# Tuning a minibinder against an RNA polymerase sigma factor

The target is an RNA polymerase sigma factor from Bacillales, and the binder is a 91-residue miniprotein.

Target sequence: MELELHETNEAIMERIMNEYGRRVVHLVYLIVKNRTSAEDIAQEVFVKVYRHLPSFRGESSIQTWIYRIAINEAKKHVRSWYVRNIFPSLFGENLHTQKEQDETEPLVMKQVERKEFVQLVLKLPLSYRQVIILHYYQDLSIEEVSHVLETSQGAVRNKLYRGRKKLKQMLEREGLSWTSIKN

Starting design: MSEQERLLVEVKRWLLKWAGAVADIDMTKADPQSQRDLKDLSALLRQAIAEYIRMKEAHRTGDDRAYAAAFRNFLALRELIEASVEKIRRR

The two are predicted to dock like this:
């Protein structure tokens, strides 16, 4: 998406919401593993995008910029959840009852085999999982992924290789073939 | 705010920061050695949280000796935790 010379911030924001709204929810969902949280986090992402749009200077593509915000917000949520669930005594008894509703995925009618593959992707460590999400689900090139994650293309290639290897092992244990999970 | 209350706030802030550091390591370091070191680090952090809880109880009951002992134990754990995190991050 390209910004136009005479476009108001409100018009730019409308185009951003139309183009990236669902993509950000999906990206965040695959990181946080909870639909309600992903929708709430996506709202926070676009609040930040709106607030910072006047200061966006085109040092990156708008896609890279939005995805950096989205990943950073999603990681903050995962970190907060981790801390509350691994170190609950730090928060006292009122916080010990924080519920886990996170492993349920929405039904994808046309994509049953893809749903099974998504479940395997969700089992990956985040470092592998986020490169898989960006490259295969969001259709970013290795270079674009390296810009979003602020790392080298070599590191991206390595994590894709290791992530694919892990997924292949998981598929073989489940009796699934790579060709039955095309989408 | 009393000296003990101010210190409890700072200790809790430190614990939240370094629990976040543990979470970040777990999210980013998938290799077996880092995961083993993470288990040891998590155990240290749980011990530090236990000392913080002892400080809170000692403060509530006015037991200054128990408060000082728990804080001293916390300081020792803090050094170990900071060193462990630094070691894992350099790897």
């Amino acid at each position: 998406m390209e910004l136009e010379l005479h476009e108001t911030n409100e018009a730019i924001m409308e185009r951003i919401m139309n183009e990236y709204g669902r993509r950000v929810v999906h990206l965040v969902y695959l990181i946080v593993k909870n639909r309600t949280s992903a929708e709430d986090i996506a709202q926070e992402v676009f609040v930040k995008v709106y607030r910072h749009l006047p200061s966006f200077r085109g040092e990156s593509s708008i896609q890279t910029w939005i995805y950096r915000i989205a990943i950073n917000e999603a990681k903050k949520h995962v970190r907060s959840w981790y801390v509350r669930n691994i170190f609950p005594s730090l928060f006292g008894e009122n916080l010990h009852t924080q519920k886990e509703q996170d492993e349920t995925e929405p039904l994808v009618m046309k994509q049953v085999e893809r749903k099974e593959f998504v479940q395997l992707v969700l089992k990956l460590p985040l470092s592998y999982r986020q490169v898989i999400i960006l490259h295969y689900y969001q259709d970013l090139s290795i270079e674009e992924v390296s810009h979003v994650l602020e790392t080298s293309q070599g590191a991206v290639r390595n994590k894709l290789y290791r992530g694919r290897k892990k997924l292949k092992q998981m598929l073989e244990r489940e009796g699934l073939s790579w060709t039955s999970i095309k989408n | 705010m009393s000296e003990q209350e101010r210190l409890l706030v700072e200790v809790k802030r430190w614990l939240l920061k370094w629990a976040g550091a543990v979470a970040d390591i777990d999210m980013t370091k998938a290799d077996p050695q880092s995961q083993r070191d993470l288990k040891d680090l998590s155990a240290l952090l749980r011990q530090a949280i236990a000392e913080y809880i002892r400080m809170k109880e000692a403060h509530r009951t006015g037991d200054d000796r128990a408060y000082a002992a728990a804080f001293r134990n916390f300081l020792a754990l803090r050094e170990l935790i900071e060193a462990s995190v630094e070691k894992i991050r350099r790897r």

All structures and outcomes here are model predictions, so experiments could tell a different story.

The starting design lays two helices against the target. On the first, L15, L16, A19 and V22 cover a hydrophobic patch made of the target's V83, F87, L90 and F91. Further along, binder A23, D24 and D26 meet target R79 and Y82, while M27 reaches target V78, R79 and L126. In the binder's loop, A30 rests on target P125 and Y128. The second helix brings L45, R46, I49 and Y52 back to the target's F87–L90 stretch.

Each mutant is built on, and compared with, the best design so far, which I call the working design.

## L16F

The short version for L16F: worse predicted binding. The leucine sits against target L90 and F91, and with phenylalanine there the binder cannot be placed with confidence. A rigid ring may fit this spot less well, even though it is also hydrophobic.

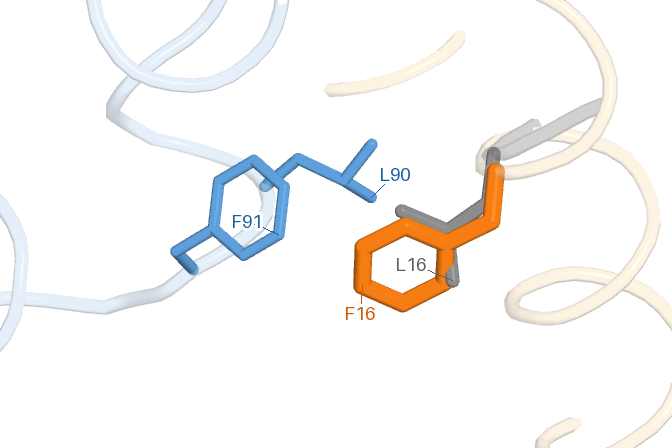
L16F overlaid on the earlier pose beside target L90 and F91, with the old side chain gray, the new one orange and target residues blue. Here and below, any dashes link polar atoms that lie close in one sampled model; the text goes by what most predictions agree on, which may be fewer bonds.

## A19V

Here's the takeaway for A19V: predicted binding deteriorates. Alanine tucks against target V83 and F87, whereas the mutant has no reliable docking position. Valine's extra methyl groups may crowd a close fit.

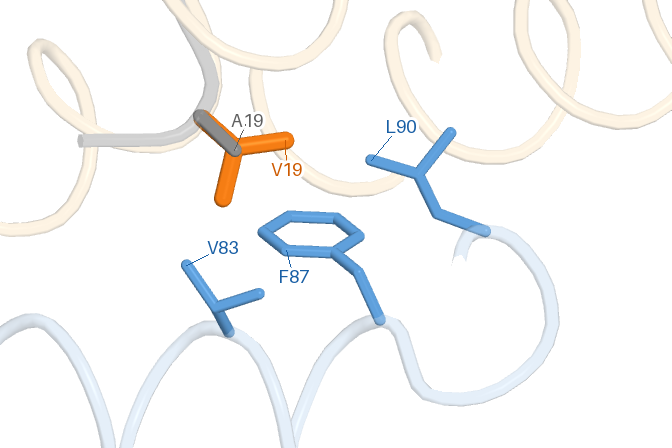
A19V beside target V83, F87 and L90.

## M27L+A30V+I53F

I'd call M27L+A30V+I53F a predicted loser for binding. It alters the methionine lying on target V78, R79 and L126, enlarges the alanine on P125 and Y128, and puts a ring near S89. The resulting pose is uncertain, and no single substitution can be blamed.

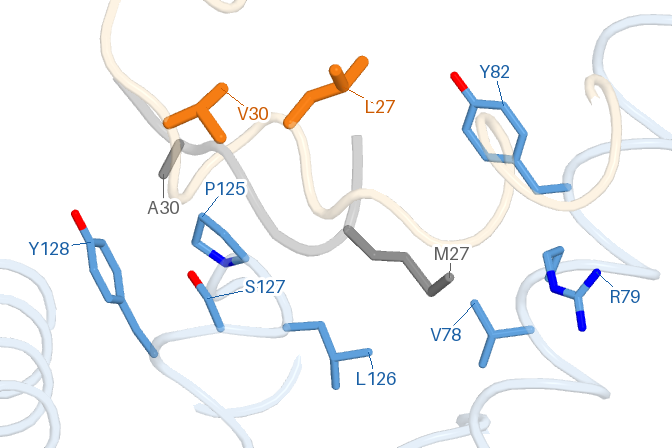
M27L and A30V overlaid on the earlier pose, near target V78, R79, P125, L126 and Y128.

## D24K+Y52W

The binder with D24K+Y52W is a weaker predicted hit than the working design. D24 forms a salt bridge with target R79, and Y52 leans on target L90. The mutant's placement is unclear, but lysine could repel the arginine, and tryptophan may be too bulky.

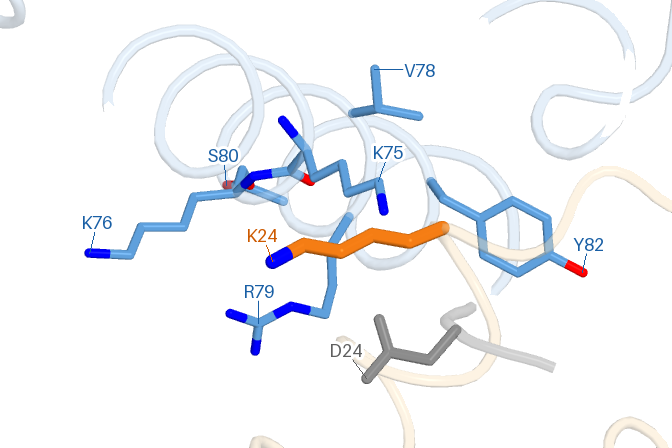
D24K overlaid on the earlier pose, near target K75, K76, R79 and Y82.

## A23V+T28S+L45A

A23V+T28S+L45A is unfavorable for modelled binding. Beforehand, A23 nestles against target R79 and Y82, T28 grazes S127, and L45 contacts F87. No convincing complex emerges afterward, so crowding at binder position 23 and lost packing at 45 both remain guesses.

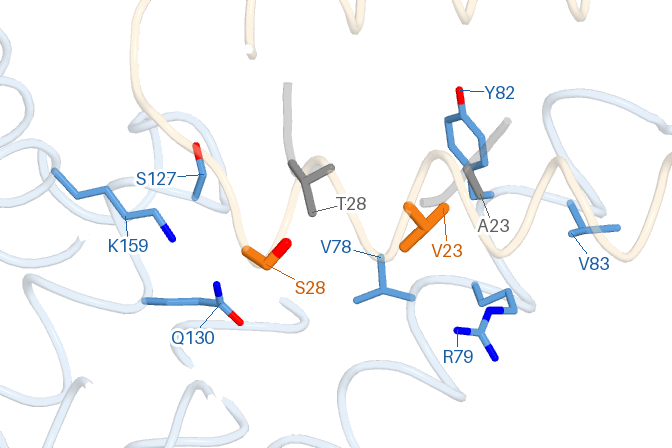
A23V and T28S near target R79, Y82 and S127.

## A23K+Y52R

In short, A23K+Y52R is expected to bind worse. Both substitutions add positive charge, one beside target R79 and the other at hydrophobic L90. Neither setting should welcome it, though the mutant's geometry is too uncertain to confirm that.

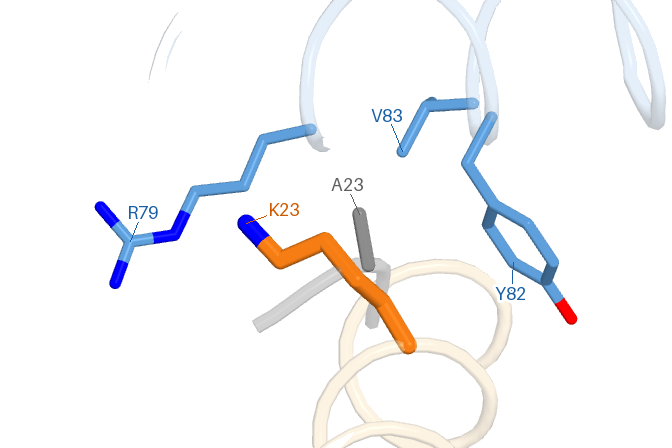
A23K beside target R79, Y82 and V83.

## K12Q+L15M+M27H

The takeaway for K12Q+L15M+M27H: computed binding weakens. Originally K12 brushes target L90, L15 presses against it, and M27 spans V78, R79 and L126. A polar histidine may suit that last site poorly, but with three substitutions and no trustworthy pose, the cause stays open.

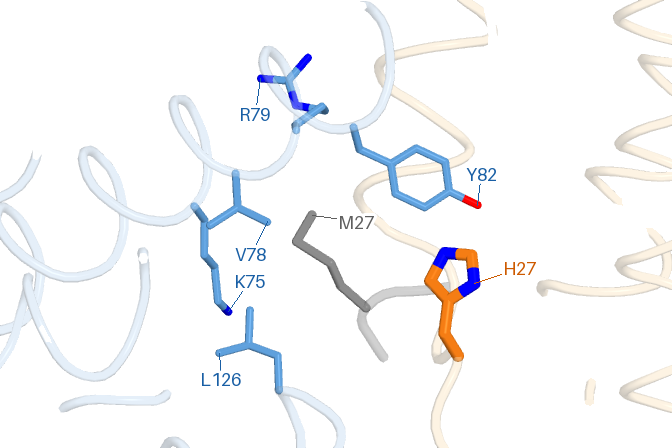
M27H overlaid on the earlier pose among target K75, V78, R79, Y82 and L126.

## L15Y+G20R

I'd expect L15Y+G20R to lose ground in binding. L15 contacts target L90, while G20 just skims R79 and V83. The mutant finds no clear seat, perhaps because arginine brings bulk and like charge toward R79, although the tyrosine could also contribute.

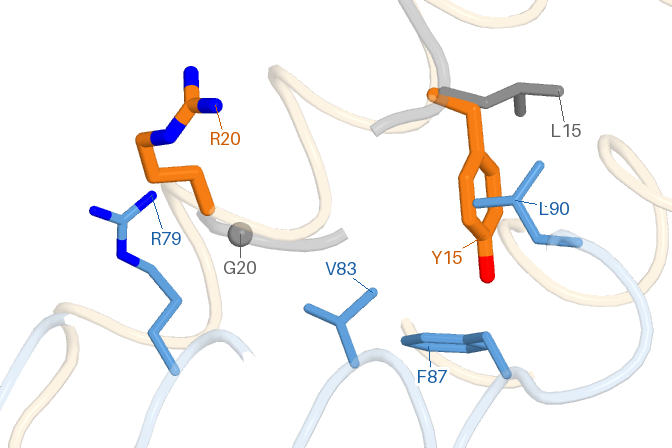
L15Y and G20R overlaid on the earlier pose, with target R79, V83, F87 and L90.

## A23S

With A23S, the binder is predicted to be a weaker hit. Alanine's methyl group fits against target R79 and Y82, and adding a hydroxyl leaves the docking in doubt. The site may prefer a small, nonpolar group. The starting sequence is still the working design.

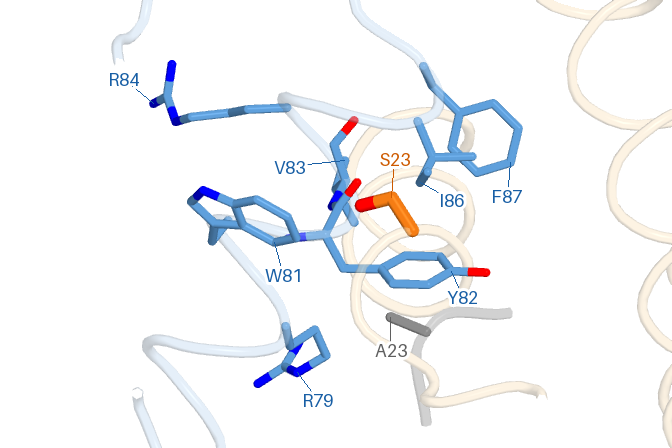
A23S overlaid on the earlier pose, near target R79, Y82 and V83.

## D26F+A30G

D26F+A30G is strongly favorable for predicted binding and becomes the working design. F26 gives up the aspartate's hydrogen bond to target Y82 but sets an aromatic ring against it. G30 trades side-chain packing for backbone hydrogen bonds to target S127 and Y128.

Elsewhere, binder M27 reaches target K75, D31's backbone bonds to Y128, and R46 bonds to the backbone of I86, while A23 loses touch with Y82. Better ring packing and a more flexible loop are both plausible causes, and this mutant cannot separate them.

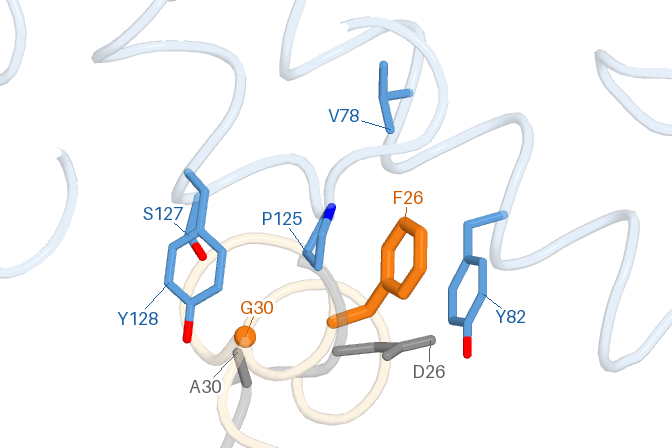
D26F and A30G with target V78, Y82, P125, S127 and Y128.

## G20D+D31I+R46I

The short version for G20D+D31I+R46I: far worse predicted binding. In the working design, the backbones of G20 and D31 hydrogen-bond to target R79 and Y128, and R46 bonds to I86 while lying on F87. The mutant has no dependable pose. Isoleucine cannot replace arginine's side-chain hydrogen bond, which may be part of the cost.

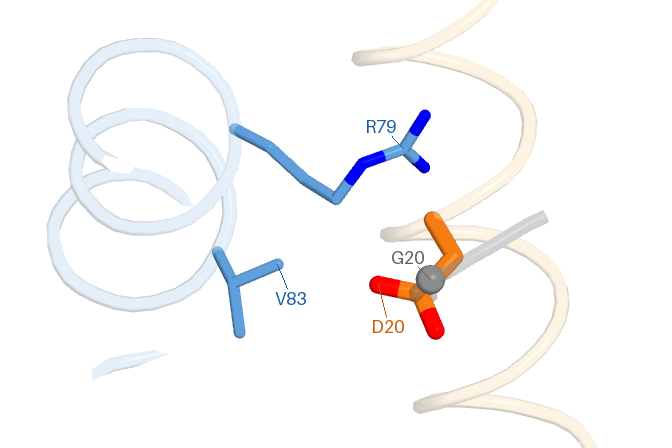
G20D beside target R79 and V83.

## L38P

For L38P, the takeaway is that modelled binding deteriorates. The leucine only grazes target Y82, and proline makes no lasting contact. Binder F26 and M27 gain packing, but the loop loses hydrogen bonds from G30 to target S127 and from D31 to Y128. Proline may distort the second helix and shift the neighboring loop.

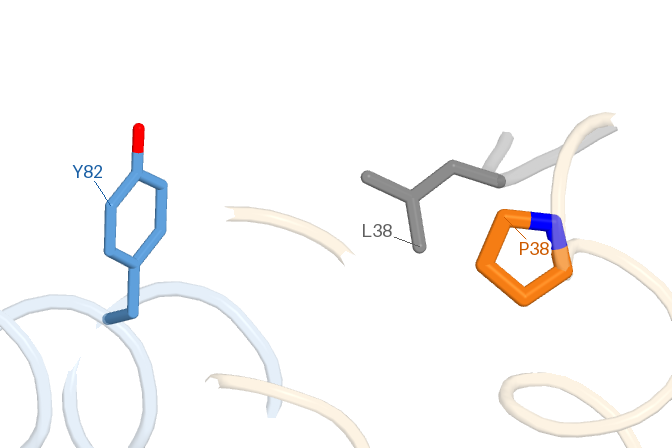
L38P near target Y82.

## G20D

I'd call G20D alone neutral for predicted binding, and it is not kept. Aspartate retains the backbone bond to target R79 and adds a salt bridge, but binder G30 loses its bonds to S127 and Y128, possibly cancelling the gain. The earlier triple mutant's large drop therefore probably involves D31I, R46I or the combination.

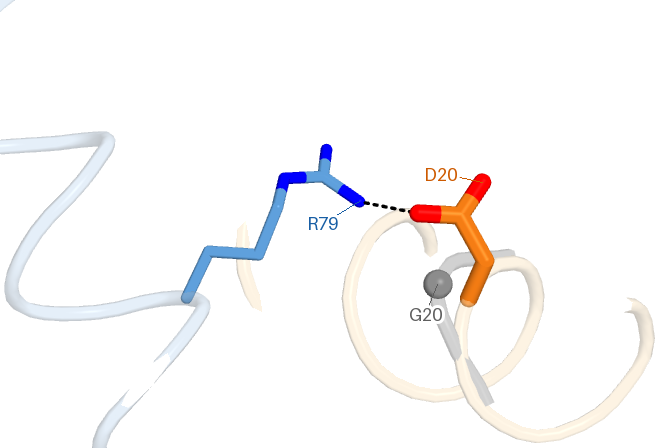
G20D next to target R79.

## M27L

The binder with M27L is computed to be a comparable hit, so methionine stays. Leucine keeps the contacts with target V78, R79 and L126 and drops only K75. Either aliphatic side chain seems adequate here.

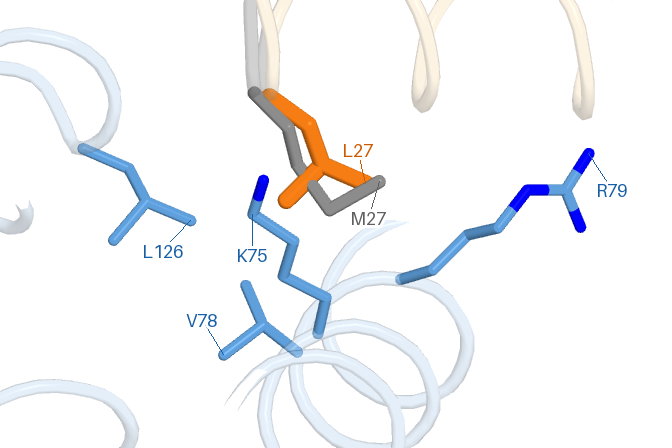
M27L among target K75, V78, R79 and L126.

## G20K

G20K is unfavorable for predicted binding. The backbone bond to target R79 gives way to a close approach of two positive charges, and the loop's G30 and D31 lose bonds to target S127 and Y128, respectively. Since aspartate is tolerated here, charge is a likelier culprit than simply having a side chain.

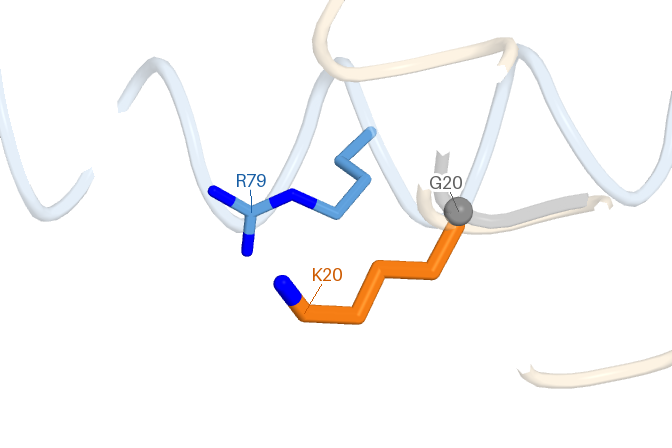
G20K next to target R79.

## V22A

In short, V22A improves predicted binding, and it joins the working design. Alanine still touches target F87, and binder A23 regains Y82, although the loop's backbone bonds to S127 and Y128 disappear. The contacts alone don't explain the gain. Alanine's smaller size or greater preference for helices might.

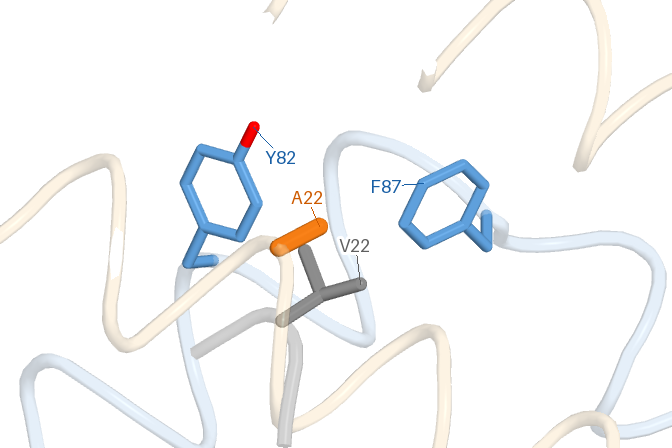
V22A with target Y82 and F87.

## F26L

Here's the takeaway for F26L: predicted binding deteriorates sharply. Leucine still contacts target Y82, but binder L16 loses F91, and A22 and S42 both lose F87. New hydrogen bonds from G30 to target Y128 and from S42 to Y82 apparently don't compensate. The flat ring may help seat the whole helix in a way leucine cannot.

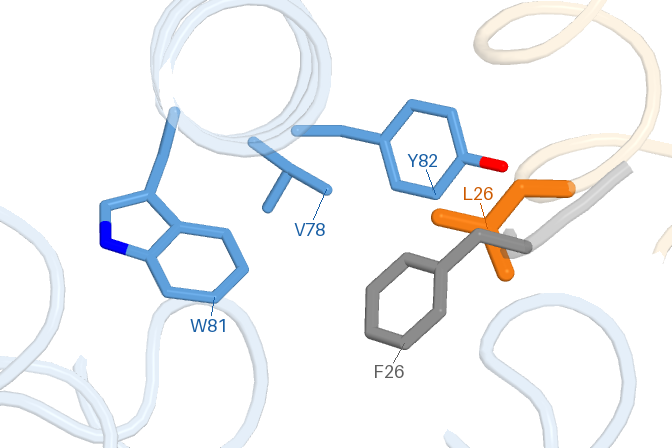
F26L beside target V78, W81 and Y82.

## W18D+I49V+I53E

I'd call W18D+I49V+I53E a predicted winner for binding, and it is carried forward. Binder position 18 has no consistent target contact before or after. I49 touches target F87, S89 and L90, whereas V49 sits on I86 and F87. E53 turns a glancing contact with target S89 into a hydrogen bond, despite lying near negatively charged E93.

The first helix adjusts too: K12 and L15 gain target F87 and F26 gains V78, while L15 loses L90, L16 loses F91 and A19 loses F87. Credit belongs to the three substitutions as a group.

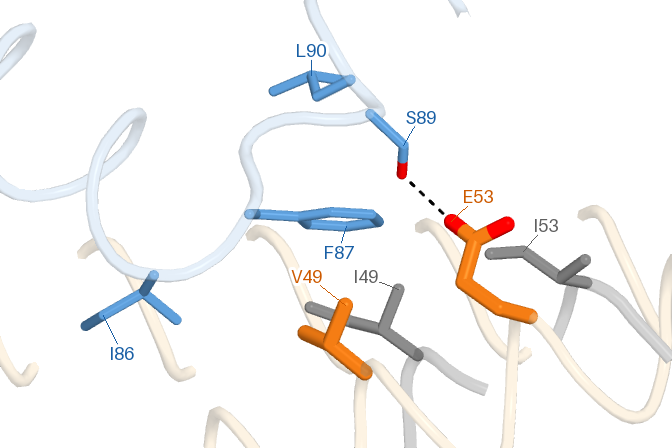
I49V and I53E with target I86, F87, S89 and L90.

## The final design: W18D+V22A+D26F+A30G+I49V+I53E

The best design overall has a confidently modelled interface and is predicted to bind far better than the start.

Final sequence: MSEQERLLVEVKRWLLKDAGAAADIFMTKGDPQSQRDLKDLSALLRQAVAEYERMKEAHRTGDDRAYAAAFRNFLALRELIEASVEKIRRR

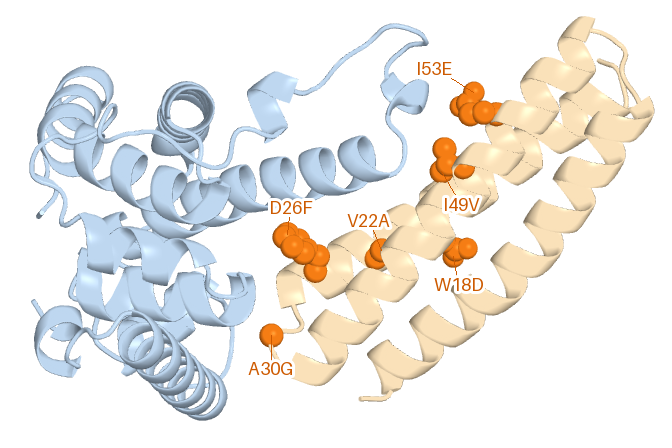
The final complex, with the target pale blue, the binder pale orange and side chains that differ from the start as orange spheres.

## What this target wants

The predictions favor phenylalanine at binder position 26, against target V78, W81 and Y82, where leucine is a poor substitute. Next door, position 27 accepts methionine or leucine against target V78, R79 and L126. Alanine is preferred over the alternatives tried at binder positions 19, 22 and 23, perhaps because it lets the first helix lie close.

Around target I86, F87 and L90, the favored design supplies hydrophobic cover from L15, L16, L45, V49 and Y52. Its polar contacts include D24 with target R79, S42 with Y82, and E53 with S89. The binder's D18, G30, V49 and E53 are supported only as parts of combinations.

The predictions argue against positive charge near target R79, most clearly at binder position 20, and against a ring at 16, valine at 19, serine at 23 and proline at 38. Extra hydrogen bonds or salt bridges do not reliably improve predicted binding, and a close hydrophobic fit appears to matter more.